A loop proline, followed directly by an arginine, marks this site on the ribonuclease P protein component from unclassified Acidobacteriota. A 65-residue minibinder covers it and the aromatic and basic residues nearby. All structures and outcomes here are computed, and none has been tested experimentally.

Target sequence: MPLRGKTTLSVTGKTLGFPKAVRLLRTAEFKKVYAEGRRYSLDSLIAFARNNRLIHSRIGFTLPRALGKAVERNRMRRRLREAIRQHLKDLGPGWDVVFHPRRATLTADFGRLEEIVQKFFLSLARQLPPSGTNEPTKSQR

Starting binder: QKEYSLKELENIAEEKFGDSKLVYPFYLYYFPNATKESKEKASEKQAKEILEDYKDFLKELKENE

Backbone model:
């Protein structure tokens, strides 16, 4: 039975459009993002990101009790997953990202949320060499 | 103790769960501008919520391993 109010990627949204290969699922992976990654303040949410040196990117997020009731957290999970799914191509390979939604994120318009995610993914992608290869590189910051 | 620093919460998490490395993200929900060197103190209620959320997070991740 999955934990209610999970702080990681939810499985209730199914496998379509968000396969396991693009999800952060392991403790060690999350620890590396928080220990080695950089924090980004993104309007109504926070994100942490690190170059993972892999041929694809992985996304995780936390949804603690401080955000709201279980119904509100599940709605946020679905909205974040959709925004991420729509713009994952803009991120490209090589990134581990953990999203940290805030209470303000709960009430954000979806169009605004989508814009925040897209702009953030494009900003990360610009930090890697422009090429057709999935070769990892050093962060510019 | 009625107020808890990030360091104190990390010490409690290490003692209770054997792992303190992911407490900071949950502390950050209450102190959004905090760095890992923050001196802001969580109330007793906030500290309890931080540690419970952290415990649940660790449990969920271990189930994926």
């Amino acid at each position: 039975m999955p934990l209610r109010g999970k702080t990681t990627l939810s499985v209730t949204g199914k496998t379509l459009g968000f396969p396991k290969a693009v999800r952060l699922l392991r403790t060690a992976e999350f620890k590396k993002v928080y220990a080695e990654g950089r924090r980004y303040s993104l309007d109504s949410l926070i994100a942490f990101a690190r170059n993972n040196r892999l041929i694809h990117s992985r996304i995780g997020f936390t949804l603690p009790r401080a955000l709201g009731k279980a119904v509100e957290r599940n709605r946020m999970r679905r909205r974040l997953r959709e925004a991420i799914r729509q713009h994952l191509k803009d991120l490209g390979p090589g990134w581990d990202v953990v999203f940290h939604p805030r209470r303000a994120t709960l009430t954000a318009d979806f169009g605004r949320l989508e814009e925040i995610v897209q702009k953030f993914f494009l900003s990360l992608a610009r930090q890697l060499p422009p090429s057709g290869t999935n070769e990892p590189t050093k962060s510019q910051r | 103790q009625k107020e808890y620093s990030l360091k104190e919460l990390e010490n409690i998490a290490e003692e209770k769960f054997g792992d303190s490395k992911l407490v900071y993200p949950f502390y950050l929900y209450y102190f959004p501008n905090a760095t890992k060197e923050s001196k802001e103190k969580a109330s007793e209620k906030q500290a309890k919520e931080i540690l419970e959320d952290y415990k649940d997070f660790l449990k969920e991740l271990k189930e994926n391993e």

Each mutant is made from the reference, the best design so far, and compared with it. Edits carry forward only when the mutant becomes the reference.

## Mutant 1

Problem: Binder E52 grazes target R65, while binder D53 forms a salt bridge and a backbone hydrogen bond with that arginine. Should we worry about E52D with D53V?

Solution: Yes, binding is predicted to worsen, and no reliable pose emerges. Valine cannot make those polar bonds, a plausible cause, though E52D may contribute.

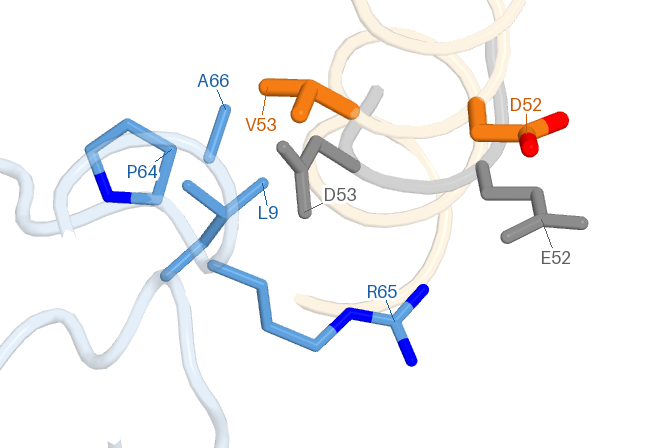
E52D and D53V near target P64, R65 and A66, with old side chains gray, new ones orange and target residues blue. Each close-up shows one of several predicted models, with close polar atoms joined by dashes; the text goes by what most predictions agree on, which may be fewer bonds.

## Mutant 2

Problem: Binder K62 has no lasting target contact. Is K62S worth making for tighter binding?

Solution: Probably not; predicted binding looks unchanged. Serine finds no partner either. Binder E65 releases target R26 and T27, suggesting those contacts matter little.

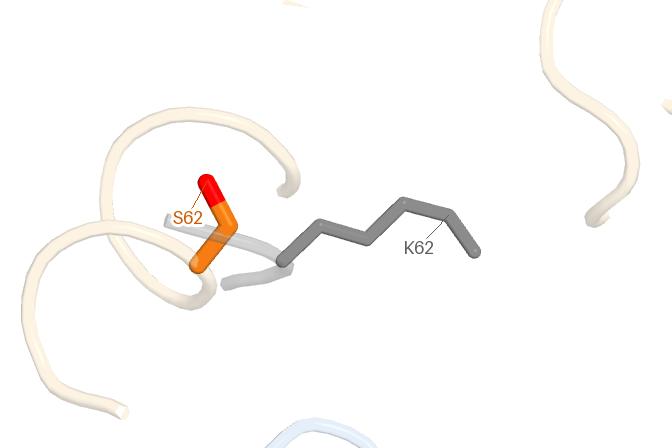
K62S, with no target residue nearby.

## Mutant 3

Problem: Binder E52 brushes target R65, and binder D56 pairs with its charge. Binder L61 meets target T27 and F30, and binder E65 meets target R26 and T27. Are E52D, D56Q, L61M and E65F together an improvement or a regression?

Solution: A predicted regression, with no dependable pose. Removing two acids beside a basic surface may be responsible.

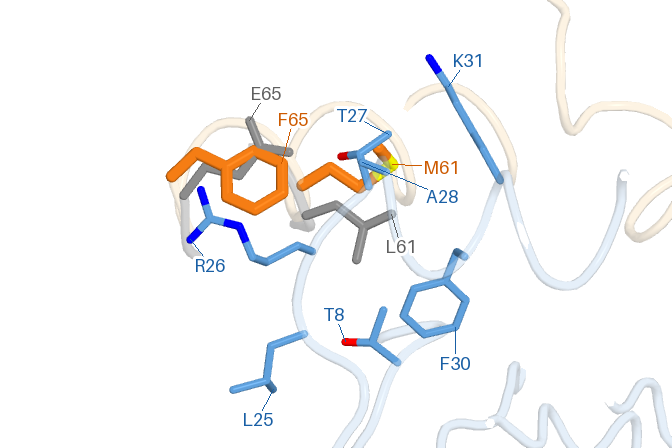
L61M and E65F overlaid on the reference pose, near target R26, T27 and F30.

## Mutant 4

Problem: Binder E15 and Q46, in helices 1 and 3, make no steady contact with the target. Are E15K and Q46E cause for concern?

Solution: Yes, weaker binding is expected. The pose is uncertain, and contacts do not explain the loss.

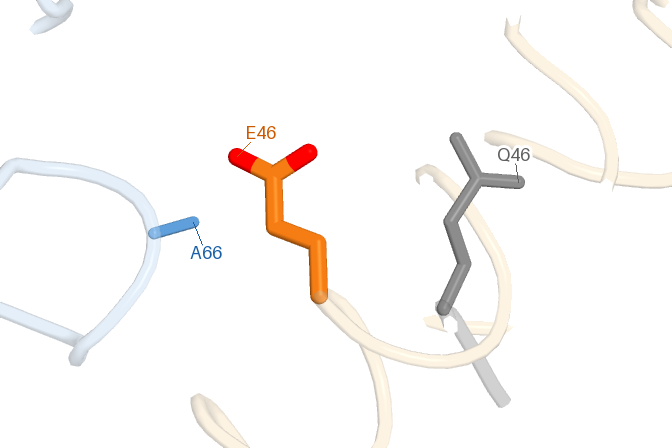
Q46E overlaid on the reference pose, near target A66.

## Mutant 5

Problem: Binder P32 skims target R39, I46 and R102, and binder E65 hydrogen-bonds to the backbone of target T27. Is P32Q with E65W worth synthesizing?

Solution: No, it is predicted to bind worse and cannot be placed reliably. Losing proline may loosen the loop, or tryptophan may fit the terminus poorly.

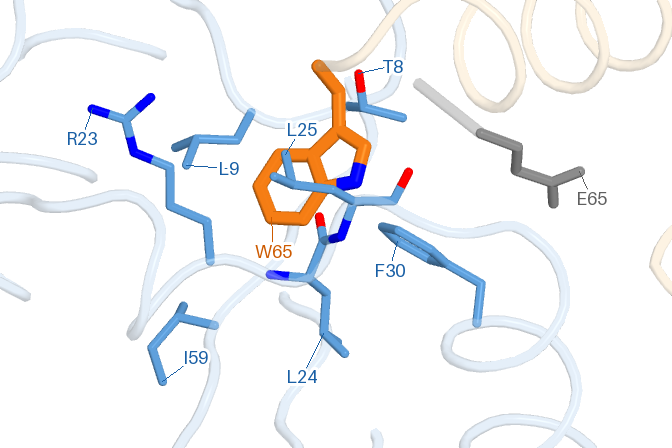
E65W overlaid on the reference pose, near target R23, L25 and F30.

## Mutant 6

Problem: Binder D53 rests against target P64 and bonds to target R65. Is D53Q a gain or a loss?

Solution: Neither; predicted binding is on par. Glutamine gives up the salt bridge but hydrogen-bonds to the backbone of target R65 and A66, so the charge seems dispensable.

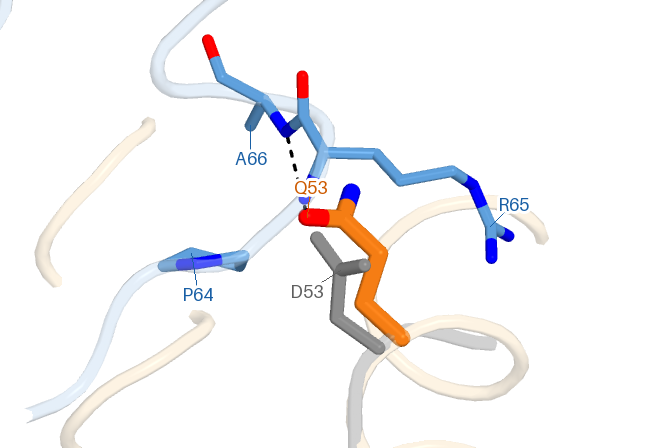
D53Q beside target P64, R65 and A66.

## Mutant 7

Problem: Binder Y24 lies on target F48, binder K36 bonds to the backbone of target Y34, and binder D53 and D56 pair with target R65. Should Y24R, K36Q, D53K and D56H worry us?

Solution: Yes, predicted binding is far worse, with no trustworthy pose. Replacing both acids, one with lysine, may repel target R65, though no edit is isolated.

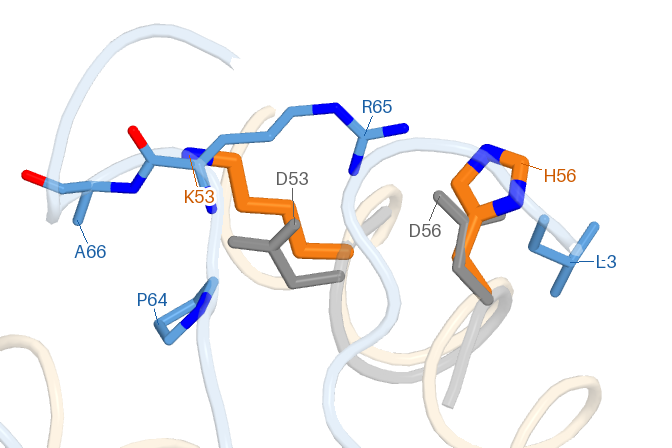
D53K and D56H overlaid on the reference pose, near target P64, R65 and A66.

## Mutant 8

Problem: Binder F26 presses on target P64, while binder K62 has no steady partner. Is F26L with K62L worth making?

Solution: No, modelled binding weakens and the pose is unresolved. Leucine may fit the proline poorly, or the added hydrophobic group at 62 may be unfavorable.

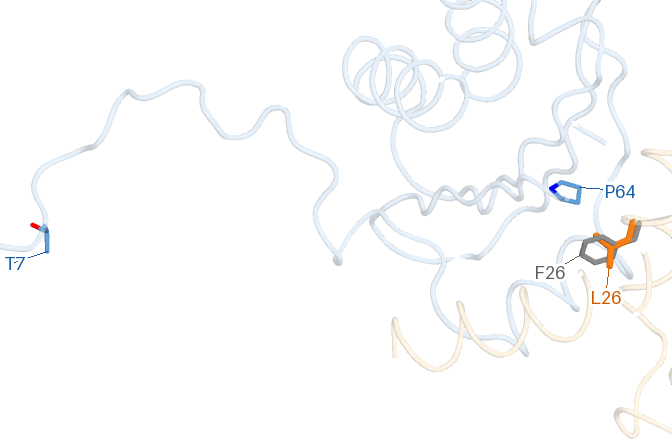
F26L near target T7 and P64.

## Mutant 9

Problem: Binder L28 touches target F48, and binder Y29 hydrogen-bonds to target T62 and H100. Binder D53 engages target R65, and binder L61 covers target T27 and F30. Do L28Y, Y29M, D53S and L61V together help or hurt?

Solution: Neither; computed binding is about the same. The pose shifts: binder Y28 meets target R39, binder M29 and S53 meet target P64, and binder V61 grazes target T27. New contacts may offset lost ones.

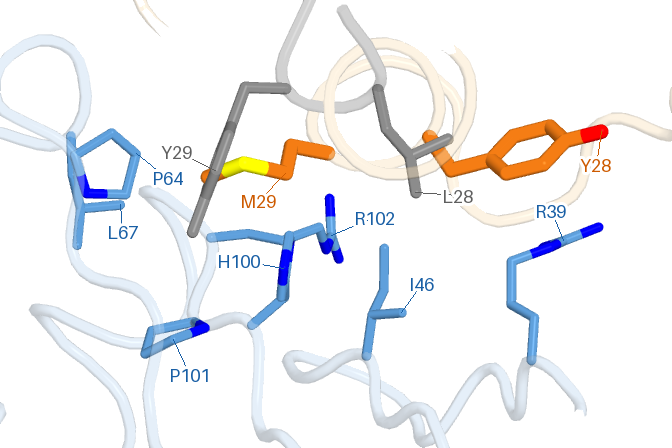
L28Y and Y29M near target R39, P64 and H100.

## Mutant 10

Problem: Binder F17 and L58, in helices 1 and 3, lack steady target contacts. Should we worry about F17Y with L58I?

Solution: No, binding is predicted to improve, and this mutant becomes the reference. Binder Y17 stays off the target and binder I58 only brushes target T27, so contacts explain little.

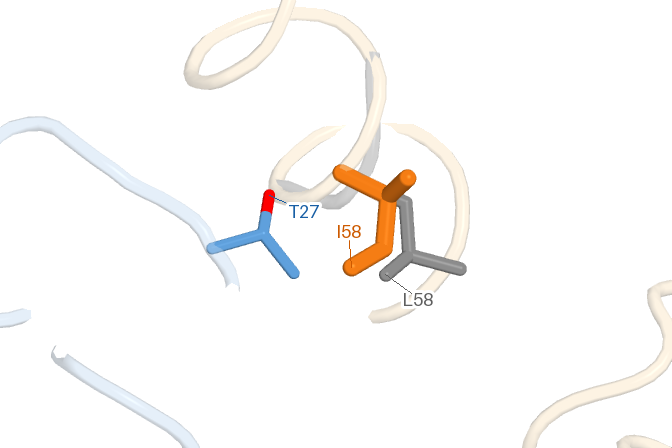
L58I beside target T27.

## Mutant 11

Problem: Binder F26, in helix 2, sits against target P64. Is F26I worth synthesizing?

Solution: Yes, tighter binding is predicted, and F26I joins the reference. Isoleucine keeps the proline contact, while binder D53 and E65 gain hydrogen bonds to target A66 and T27, respectively. Since leucine appeared in a poorer mutant, isoleucine's branching near the backbone may matter more than hydrophobicity alone.

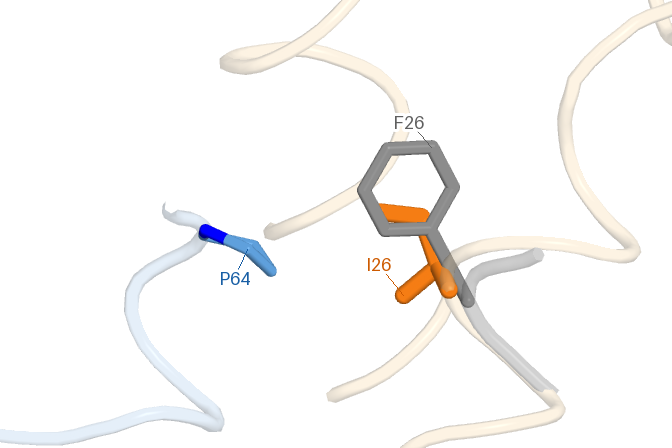
F26I beside target P64.

## Mutant 12

Problem: Binder K21 touches target K31, and binder L28 touches target F48 and H100. Binder D53 bonds to the backbone of target R65 and A66, and binder I58 grazes target T27. Are K21R, L28H, D53M and I58Q an improvement or a regression?

Solution: A predicted regression. In a shifted pose, binder H28 meets target R39, while binder Q58 hydrogen-bonds to target K31 and binder R21 brings positive charge close to it. Binder M53 loses the backbone bonds. That loss and the repulsion are plausible causes.

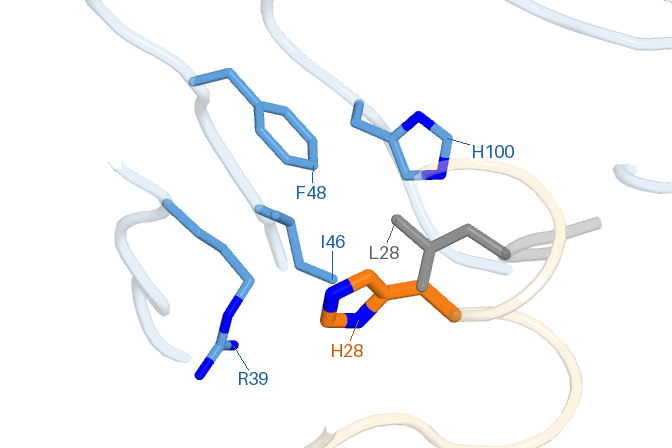
L28H near target R39, F48 and H100.

## Mutant 13

Problem: Binder L6 and E10 have no steady target partners, binder K21 touches target K31, and binder F57 touches target T62. Are L6F, E10K, K21E and F57W cause for concern?

Solution: No, stronger binding is expected, and all four enter the reference. Binder W57 spans target F30 and T62, and binder E21 lies against target K31. A broader ring and a complementary charge could both help, but neither is tested alone.

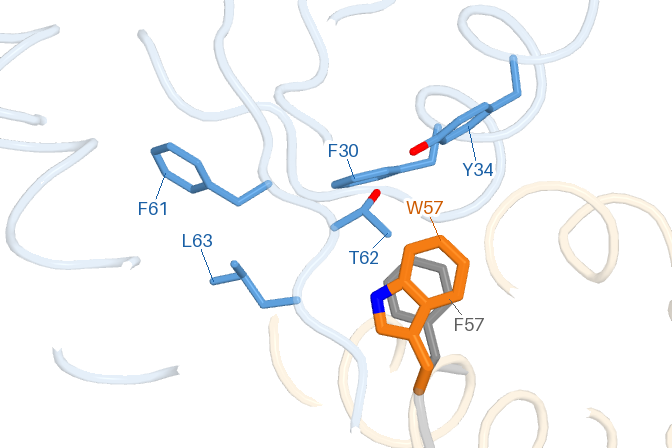
F57W near target F30, Y34 and T62.

## Mutant 14

Problem: Binder Y29 now nestles among target P64, A66, L67, H100 and P101. Binder L61 meets target F30, while binder E52 and N64 graze target R65 and L25, respectively. Is combining Y29D, E52F, L61M and N64G worthwhile?

Solution: No, predicted binding is far worse, without a reliable pose. A short, charged aspartate probably cannot replace a ring in this largely nonpolar pocket, though the other edits may contribute.

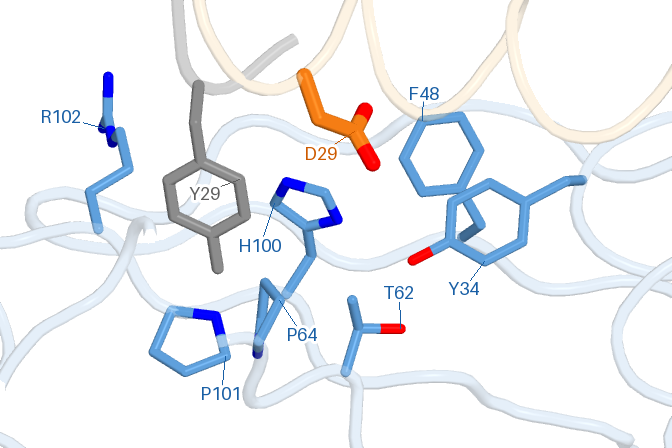
Y29D overlaid on the reference pose, near target P64, H100 and P101.

## Mutant 15

Problem: Binder Y29 and K36 bond to the backbone of target P101 and Y34, respectively. Binder E21 meets target K31, and binder W57 meets target F30 and T62. Are E21A, Y29F, K36P and W57F a gain or a loss?

Solution: A large predicted loss. Binder A21, F29 and F57 keep similar packing, but both backbone bonds disappear. Proline may also distort the loop, and alanine removes an acid beside target K31.

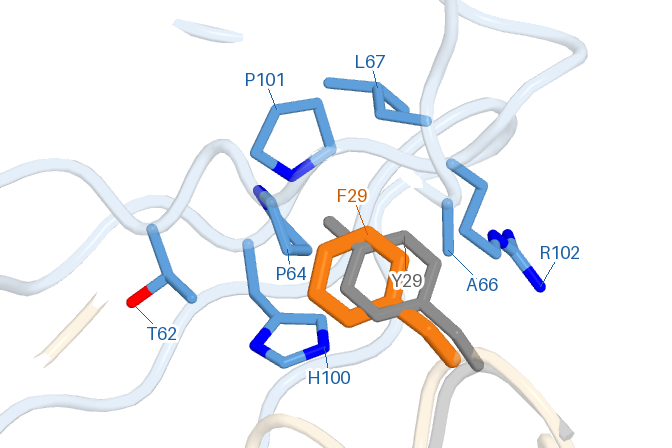
Y29F near target T62, P64, L67 and H100.

## Mutant 16

Problem: Binder K16, in helix 1, has no lasting target contact. Should K16E worry us?

Solution: Yes, binding is predicted to worsen. Glutamate stays off the target, and contacts gained elsewhere do not explain the decline. It may repel the binder's own E14 and E15.

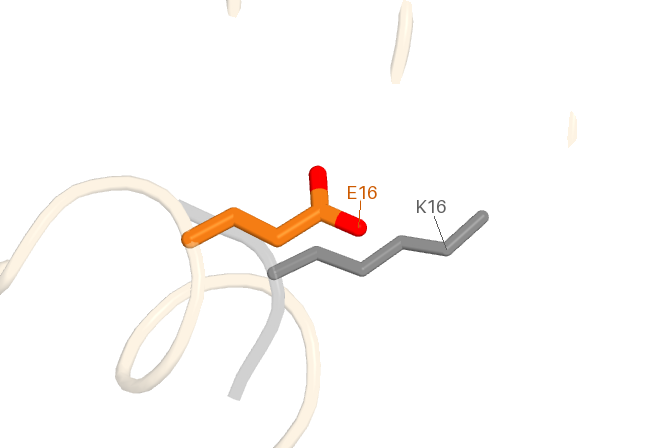
K16E, with no target residue nearby.

## Mutant 17

Problem: Binder Y54, in helix 3, has no steady target partner. Is Y54Q worth making?

Solution: No, modelled binding is far worse and the pose uncertain. Interface contacts offer no explanation; the ring may support the binder's fold.

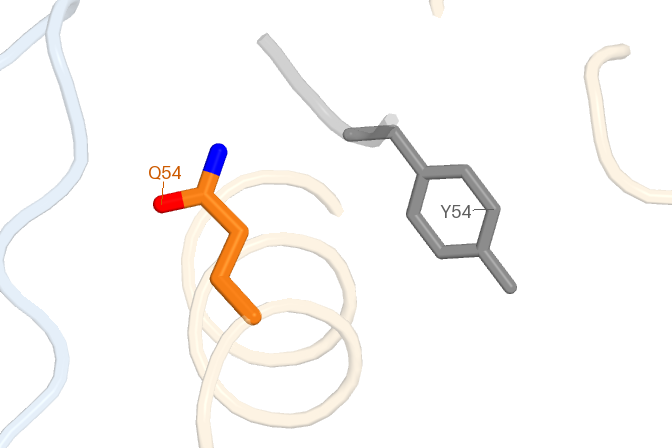
Y54Q overlaid on the reference pose, with no target residue nearby.

## Mutant 18

Problem: Binder F6 and I12 lack steady target contacts, binder Y29 fills the pocket beside target P64, and binder W57 spans target F30 and T62. Are F6L, I12Y, Y29F and W57F an improvement or a regression?

Solution: Neither; predicted binding is on par. Binder F29 contacts target P64, A66 and L67, and binder F57 keeps the tryptophan's partners. Mutant 15 shared Y29F and W57F, so its decline may stem from E21A or K36P, unless F6L or I12Y compensates here.

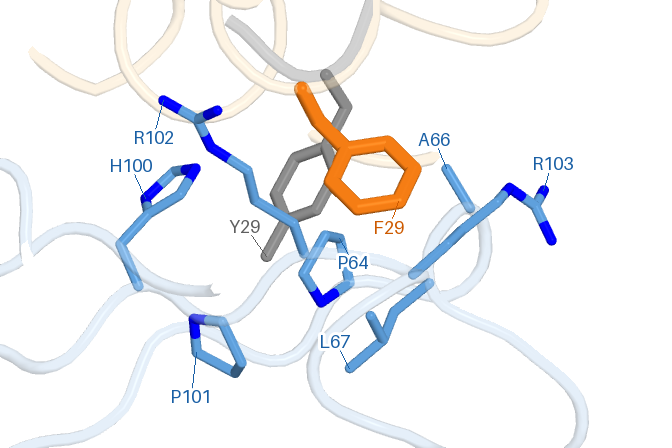
Y29F near target P64, A66 and L67.

## What the target wants

The best design is mutant 13, predicted to bind far better than the start. It carries L6F, E10K, F17Y, K21E, F26I, F57W and L58I.

Final binder: QKEYSFKELKNIAEEKYGDSELVYPIYLYYFPNATKESKEKASEKQAKEILEDYKDWIKELKENE

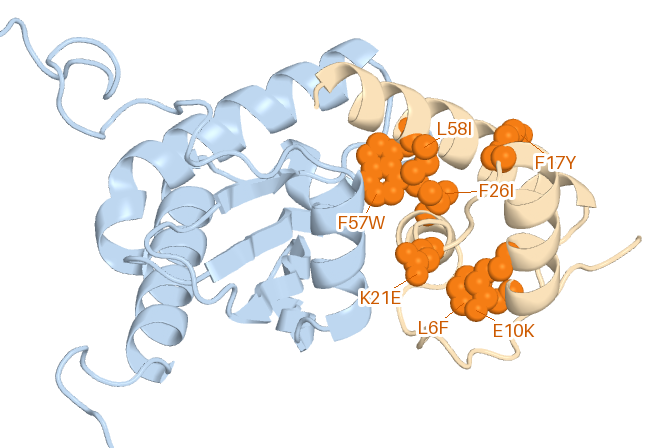
The final complex, with the target pale blue, the binder pale orange and side chains changed from the start as orange spheres.

The predictions favor isoleucine at binder position 26 against target P64, and a ring at 29 in the adjoining pocket, although methionine is tolerated in one combination. An aromatic residue at binder position 57 covers target F30 and T62, while binder Y24 and L28 cover target F48.

Around this packing, they favor polar partners: aspartate or glutamine at binder position 53 for the backbone of target R65 and A66, and acids at binder positions 19, 21 and 56 facing target K31 and R65.

They disfavor K16E and Y54Q, although neither position steadily contacts the target. Combined edits also argue, less firmly, against hydrophobic or positive residues at binder position 53, aspartate at 29, arginine at 21 and proline at 36.